Tuning a nanobody against a Corynebacterium DUF3168 protein

A lone phenylalanine, set in a loop among acidic neighbours, is the only aromatic residue at this site on a DUF3168 domain-containing protein from Corynebacterium. Nearby helices add both charged and hydrophobic side chains.

Target sequence: MTDQRWGFPAHDDVVMNLLEDTFDTELVWVGSWEPDQDTADEYLATVIVTDNGYNTIDEERWATVEIEVQAEKRADAKRLAAEVATVLNALPGRDVRGVLVDDVVENTGPRMVGDIDHTKRTYGMVYTLAFRKQIVEGD

Starting nanobody: QVQLVESGGGLVQPGRSLRLSCAASGYTVSRVVMAWYRQAPGKQRELVASIYKNGLTNYADSVKGRFTISRDNGKNTVYLQMNSLKPEDTAVYYCNVFLLDYWGQGTQVTVSS

Backbone model:
Amino acid sequence: MTDQRWGFPAHDDVVMNLLEDTFDTELVWVGSWEPDQDTADEYLATVIVTDNGYNTIDEERWATVEIEVQAEKRADAKRLAAEVATVLNALPGRDVRGVLVDDVVENTGPRMVGDIDHTKRTYGMVYTLAFRKQIVEGD
Amino acid sequence: QVQLVESGGGLVQPGRSLRLSCAASGYTVSRVVMAWYRQAPGKQRELVASIYKNGLTNYADSVKGRFTISRDNGKNTVYLQMNSLKPEDTAVYYCNVFLLDYWGQGTQVTVSS
Repeated sequence: MTDQRWGFPAHDDVVMNLLEDTFDTELVWVGSWEPDQDTADEYLATVIVTDNGYNTIDEERWATVEIEVQAEKRADAKRLAAEVATVLNALPGRDVRGVLVDDVVENTGPRMVGDIDHTKRTYGMVYTLAFRKQIVEGD
Repeated sequence: QVQLVESGGGLVQPGRSLRLSCAASGYTVSRVVMAWYRQAPGKQRELVASIYKNGLTNYADSVKGRFTISRDNGKNTVYLQMNSLKPEDTAVYYCNVFLLDYWGQGTQVTVSS
């Protein structure tokens, strides 16, 4: 158990925890970096969650993540990206492992990203999450 | 060695209900995303409902409010309760683990007067 603190949650961790609690992590790799090829090959898809900064307004933090869904088959990347979007859009007013998420804004829904090497099919999306200060786990 | 066995389909009149069952082996239904799909003749297979690891559910717009996906972890079984059935719901229904390309024979649902 980590120490608790009064503050704002780490928004990229919140999103990664949500995705790990939502999807089968034996089939879908979730992380904040692209896994090496040997690791990626063990999974049907990867989801990469990137911290894209935040602003604090009136004691609320509005924090943005960029999410990339990658798979060998375009249909799989598209399907998973759509489900990630669905789960994020359903998140307002709910918690992720005790962390309350006040609101979610879809800045850019899933879109296909050009792939110059043709080994992966990528869908990108951008979401902003709103948090109040709360008791959160220390890192 | 995944096996997914759908059952509970049949011929029913519009407005009636059916409950489909999906008995799973090789996967624990509470640890994966389970989904129901359907395929009508001449159409592409479409997602009907999903139940995620954390118990959240999602539905196609055409079935929202009429269909309910659920699971019984003790029986390792997923259900689709289909109420207020319409002729448009006629299809072969399949269950699957999300993202796997493994399909059984499905169960036929026919809604006809």

Residues are numbered sequentially along each chain, not by an antibody scheme. All structures and effects on binding here are computed predictions, not measurements. Each trial alters the template, meaning the best design so far.

Trial 1 makes V33A+F98L. V33 in CDR1 rests on target F23, while F98 in CDR3 lies against target F23, R79, L80 and E83. With both changes in place, the binder is predicted to roughly match the template, which stays. A33 only grazes target T22, and L98 keeps just target E83. The thinner contacts do not explain the even result.

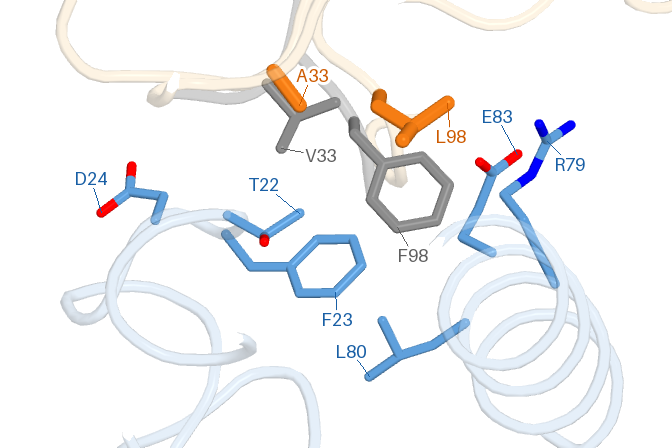
V33A+F98L near target F23, R79, L80 and E83, with old side chains gray, new ones orange and target residues blue. The close-ups each come from a single predicted structure, whose polar contacts are dashed; the discussion ignores those that don't recur across predictions.

Trial 2 makes V97D in CDR3, where the valine brushes target L27. The variant is predicted to bind far worse and is dropped. No reliable pose emerges. So light a contact explains little, but a charge here may disturb the base of CDR3.

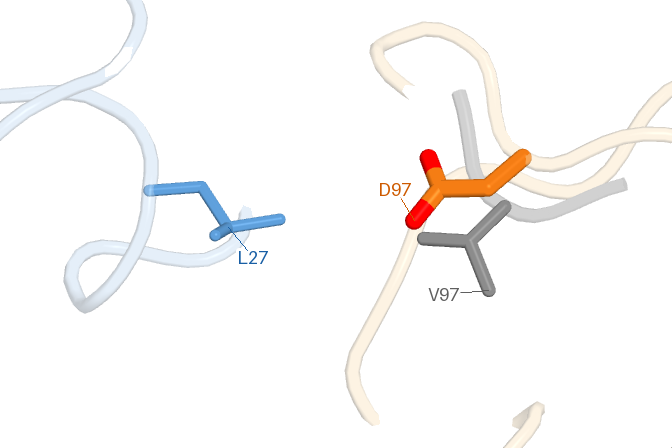
V97D near target L27.

Trial 3 makes Y52S in CDR2. The tyrosine lies against target T22, F23, E83 and V87 and hydrogen bonds to E83. The Y52S form is expected to grip far less tightly and is discarded. It cannot be placed with confidence. Serine keeps a hydroxyl but probably lacks the reach and surface to span the target's loop and helix.

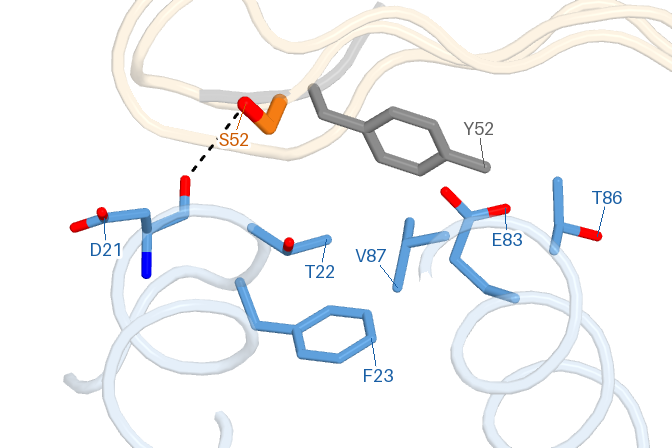
Y52S near target T22, F23, E83 and V87.

Trial 4 makes Y27K+S50E. Y27 in CDR1 skims target L27, and S50 in CDR2 skims target E83. The model suggests higher affinity than before, and this becomes the template. K27 forms salt bridges with target D24 and E26, while E50 sits near the like charge of target E83. Lysine plausibly suits the acidic loop, but neither change can be credited alone.

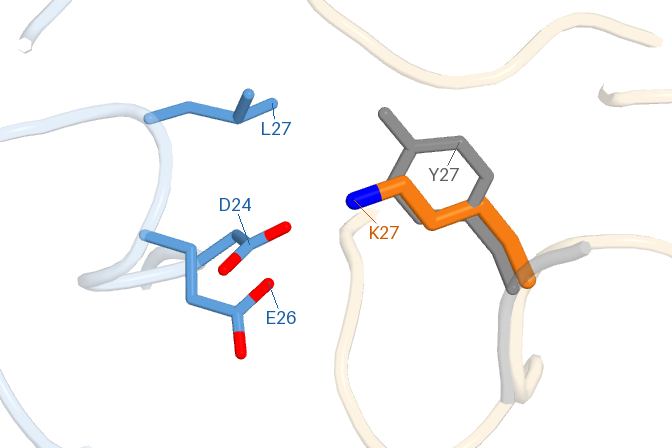
Y27K near target D24, E26 and L27.

Trial 5 makes K27Y+L56I. K27 holds those salt bridges, and L56 in CDR2 rests on target V87. With this pair in place, the binder is predicted to underperform the template, which stands. Y27 finds no steady partner, and I56 only grazes target R94. Either loss of contact could be responsible.

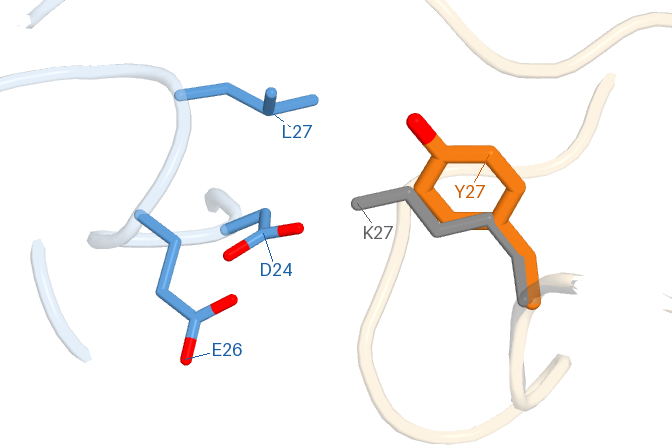
K27Y near target D24, E26 and L27.

Trial 6 makes Y52S again, now alongside K27 and E50. The tyrosine still touches target T22, F23 and V87 and hydrogen bonds to target E83. This variant is a drop, with far worse predicted binding. No dependable pose appears, so the adopted changes apparently cannot compensate for the missing ring.

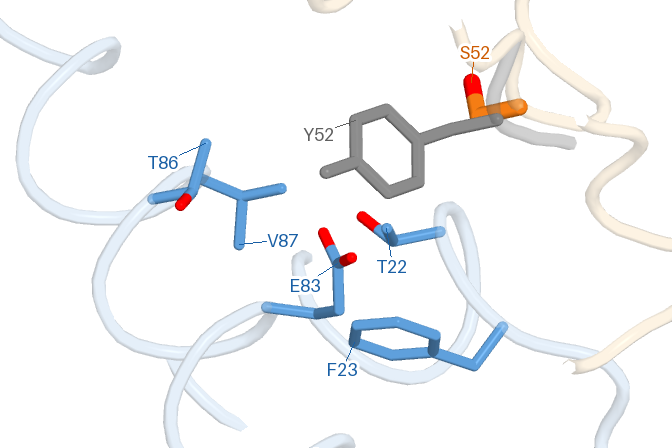
Y52S, laid onto the earlier design's pose, near target T22, F23, E83 and V87.

Trial 7 makes L56I alone, replacing the leucine that meets target V87. This form is expected to grip less tightly and is set aside. I56 leans on target R94 instead, and binder R31 gains a salt bridge with target E26. Branching closer to the backbone may fit poorly beside target V87. This change could by itself account for the decline in trial 5.

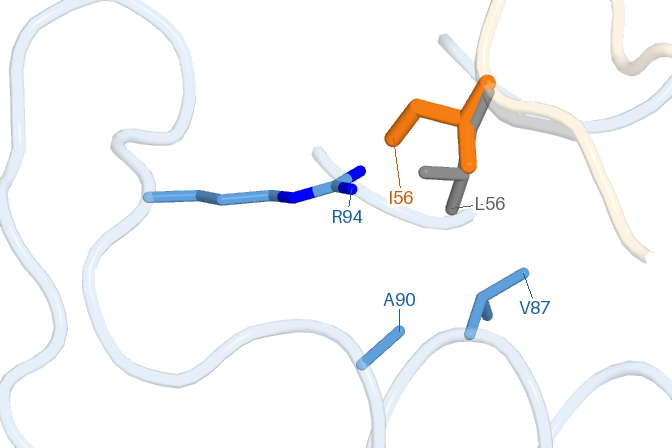
L56I near target V87, A90 and R94.

Trial 8 makes Y52W, exchanging the tyrosine between target T22, F23, E83 and V87 for a larger aromatic. The model suggests that affinity falls sharply, so the template stays. There is no trustworthy pose. Since both smaller and larger residues fare badly, the site probably favors tyrosine's particular shape and its hydroxyl for target E83.

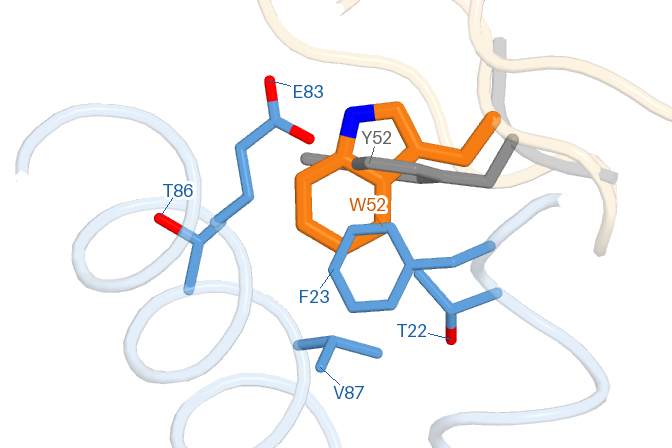
Y52W near target T22, F23, E83 and V87.

Trial 9 makes L99S in CDR3, where leucine lies against target D76. With L99S in place, the binder is predicted to fall far short of the template and is not kept. Its pose is uncertain. A small polar side chain may leave empty a space that leucine fills.

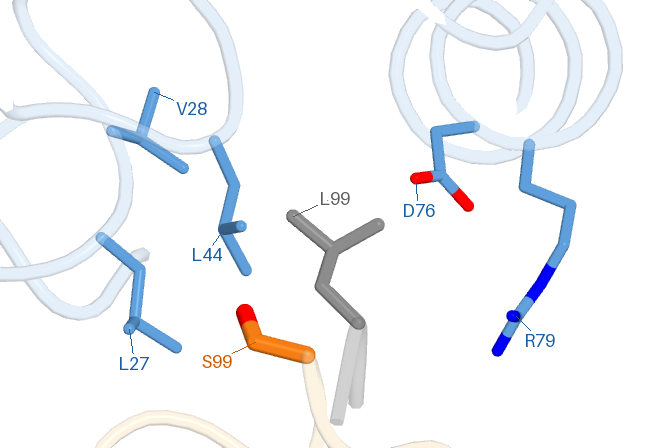
L99S, laid onto the earlier design's pose, near target L27, L44, D76 and R79.

Trial 10 makes V32T in CDR1, where valine sits against target D24. The variant is a keeper, predicted to bind better, and becomes the template. T32 preserves that contact and adds a hydrogen bond to the same aspartate. The likely advantage is that threonine keeps valine's branched shape while offering the carboxylate a hydroxyl.

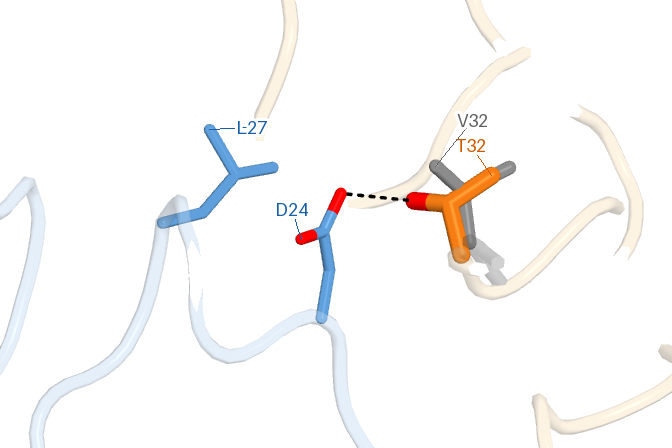
V32T near target D24 and L27.

Trial 11 makes L99F, putting a ring in place of the leucine beside target D76. This form is expected to grip far less tightly and is rejected. F99 reaches target L44, A45, D76 and L80, so touching more residues is no guarantee of a better design. Taken with serine, this suggests a space suited to leucine's size, which the ring may crowd.

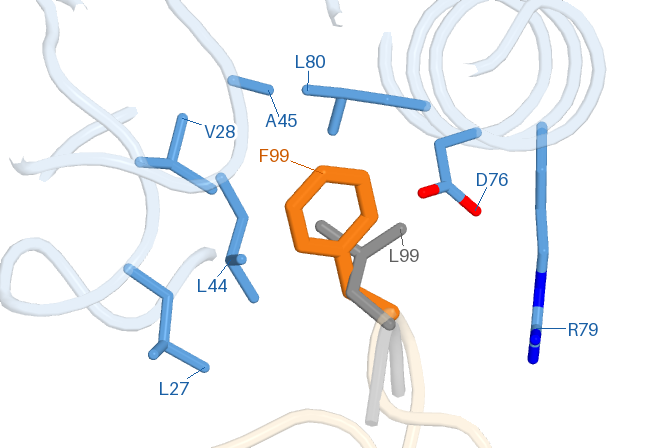
L99F near target L44, A45, D76 and L80.

Trial 12 makes T32N, replacing the threonine that hydrogen bonds to target D24. The model suggests much lower affinity, and T32 stays. N32 touches target D24 without the hydrogen bond. Binder K27 loses its salt bridges, though binder K53 gains contact with target F23. Polarity alone seems insufficient here, and the compact shape shared by valine and threonine may matter.

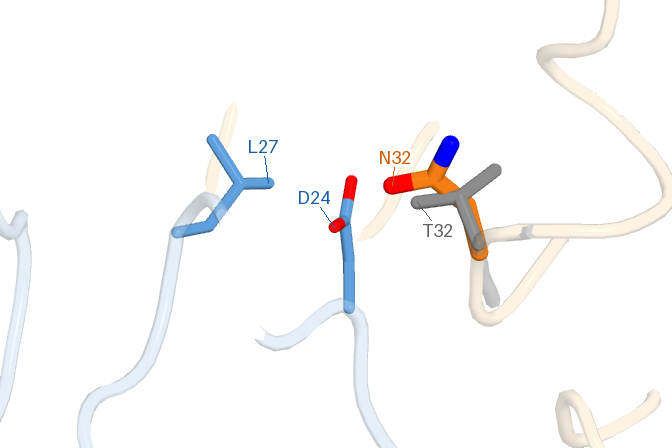
T32N near target D24 and L27.

Trial 13 makes N54G in CDR2. The asparagine nestles against target D21, and their backbones share a hydrogen bond. With N54G in place, the binder is predicted to trail the template badly and is dropped. The backbone bond survives, but the packing is gone. Glycine may also make the loop too flexible.

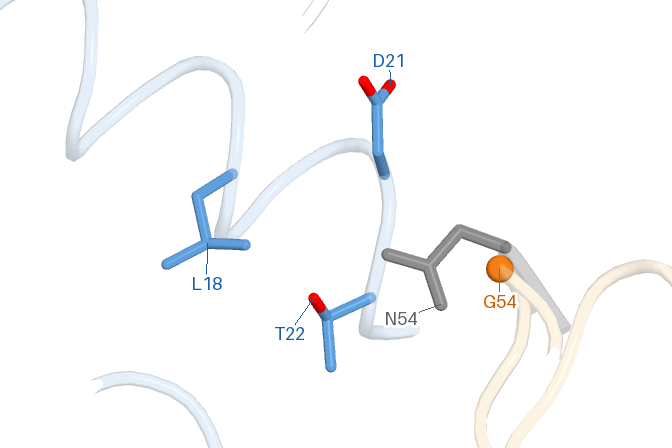
N54G near target L18, D21 and T22.

Trial 14 makes R31H+N54Y. R31 in CDR1 lightly touches target D24, and N54 sits against target D21. The variant is predicted to bind far worse and is discarded. No convincing pose is found. Histidine gives up most of the positive charge near an acidic loop, and tyrosine may be too bulky at 54, but their effects cannot be separated.

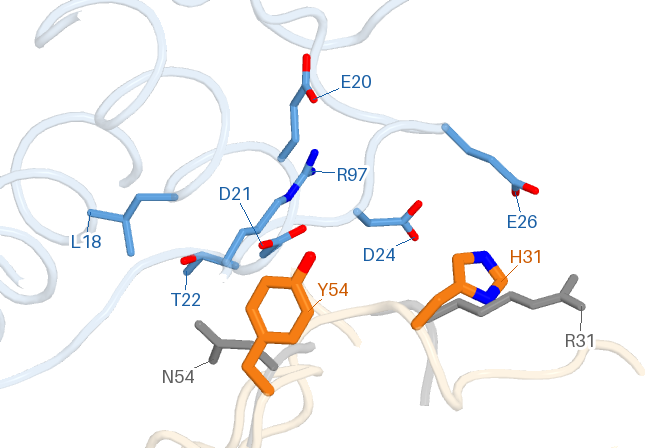
R31H+N54Y, laid onto the earlier design's pose, near target D21, T22, D24 and E26.

Trial 15 makes L56N+L100I. L56 contacts target V87, and L100 in CDR3 contacts target L27. This form is expected to grip about as tightly, leaving the template in place. N56 grazes target R94, while I100 stays on target L27, joined by binder K27. Binder Y52 loses touch with target F23. Leaving target V87 is evidently not always costly, so the trouble with I56 may lie in its shape.

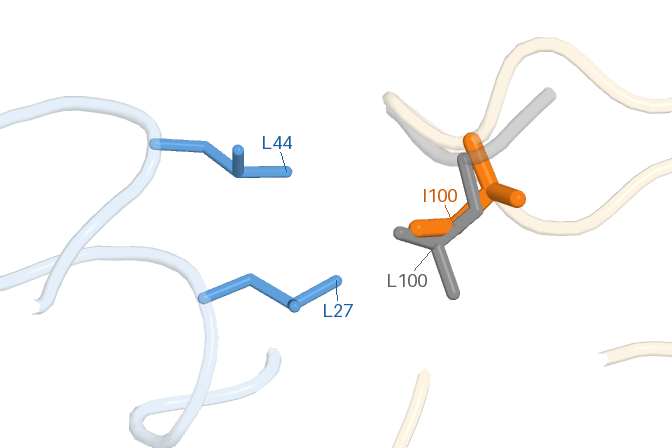
L100I near target L27 and L44.

Trial 16 makes Y52I+L99Q. Y52 spans target T22, F23, E83 and V87, and L99 meets target D76. The model suggests a steep fall in affinity, so neither change is kept. The complex has no reliable pose. Both positions have already proved sensitive, and either the lost ring or the polar replacement for leucine could be the cause.

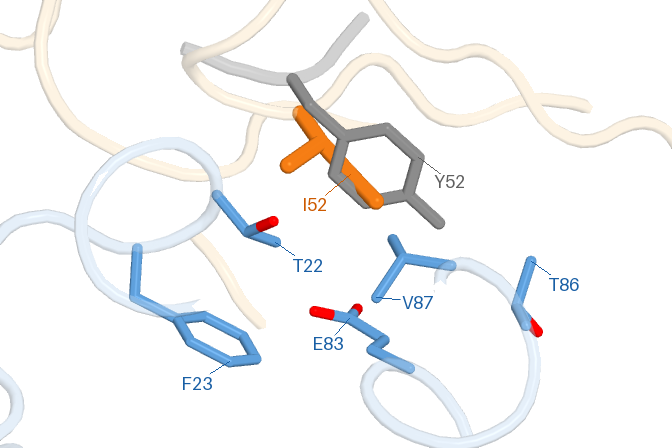
Y52I near target T22, F23, E83 and V87.

Trial 17 makes K53N in CDR2. The lysine lies along target D21 and T22, hydrogen bonds to the backbone of target E20, and pairs backbone to backbone with T22. With K53N in place, the binder is predicted to lag far behind the template, which remains. N53 bonds to the target backbone at T22 and F23 but no longer reaches E20. Binder T32 loses its hydrogen bond, and binder N54 its packing. Lysine's length and charge probably suit this acidic helix end better.

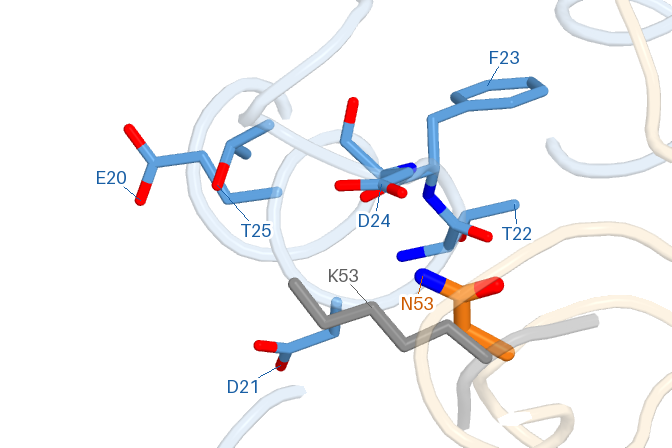
K53N near target E20, D21, T22 and F23.

Trial 18 makes K27R+L100P. K27 forms salt bridges with target D24 and E26, and L100 rests on target L27. The variant is predicted to bind better and becomes the template. R27 merely brushes target L27, P100 skims target L44 and D76, and binder T32 and Y52 lose target D24 and F23 respectively. Meanwhile binder N96 gains a hydrogen bond to target R79, F98 reaches target D76, and L99 reaches target L44. Proline may reshape CDR3 helpfully, though neither change is tested alone.

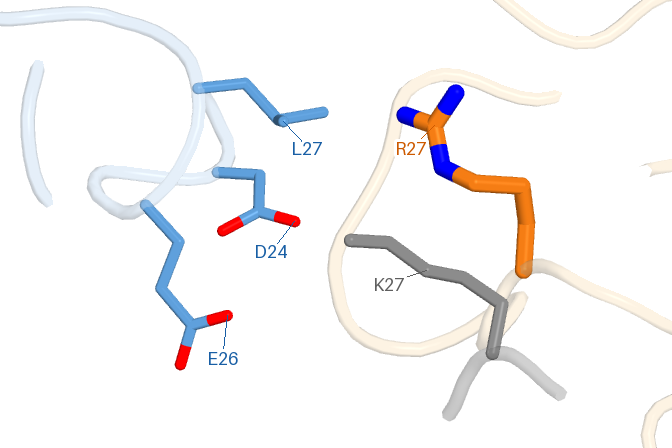
K27R near target D24, E26 and L27.

This design is the best overall. It carries Y27R+V32T+S50E+L100P and is predicted to bind far better than the start, with a confidently modelled interface.

Final nanobody: QVQLVESGGGLVQPGRSLRLSCAASGRTVSRTVMAWYRQAPGKQRELVAEIYKNGLTNYADSVKGRFTISRDNGKNTVYLQMNSLKPEDTAVYYCNVFLPDYWGQGTQVTVSS

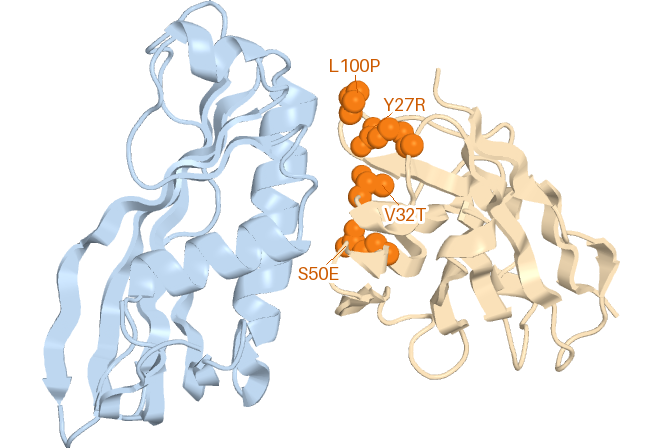
The final complex, with the target pale blue, the binder pale orange and side chains that differ from the start as orange spheres.

The predictions favor a binder built around CDR2. Position 52 wants tyrosine, lying between target T22 and V87 and bonding to target E83. Long, positive K53 and compact N54 hold the helix end at target E20 to T22, partly through backbone bonds. At 56, leucine is preferred to isoleucine.

In CDR3, the predictions favor leucine at 99, against target L44 and D76, with binder N96 and D101 pairing with target R79. Position 100 accepts isoleucine or proline, and 33 and 98 accept smaller hydrophobic residues, each within the combination tried.

The target's acidic loop appears to welcome positive charge, supplied in the final design by binder R31, which forms salt bridges with target D24 and E26. Threonine is favored at 32 and a basic residue may help at 27, although neither keeps its earlier bonds in the final model. Binder E50 is tolerated near target E83, with no demonstrated benefit of its own.

The predictions argue against replacing binder Y52, shortening K53, putting glycine at 54, aspartate at 97 or asparagine at 32, and making L99 either small and polar or bulky and aromatic.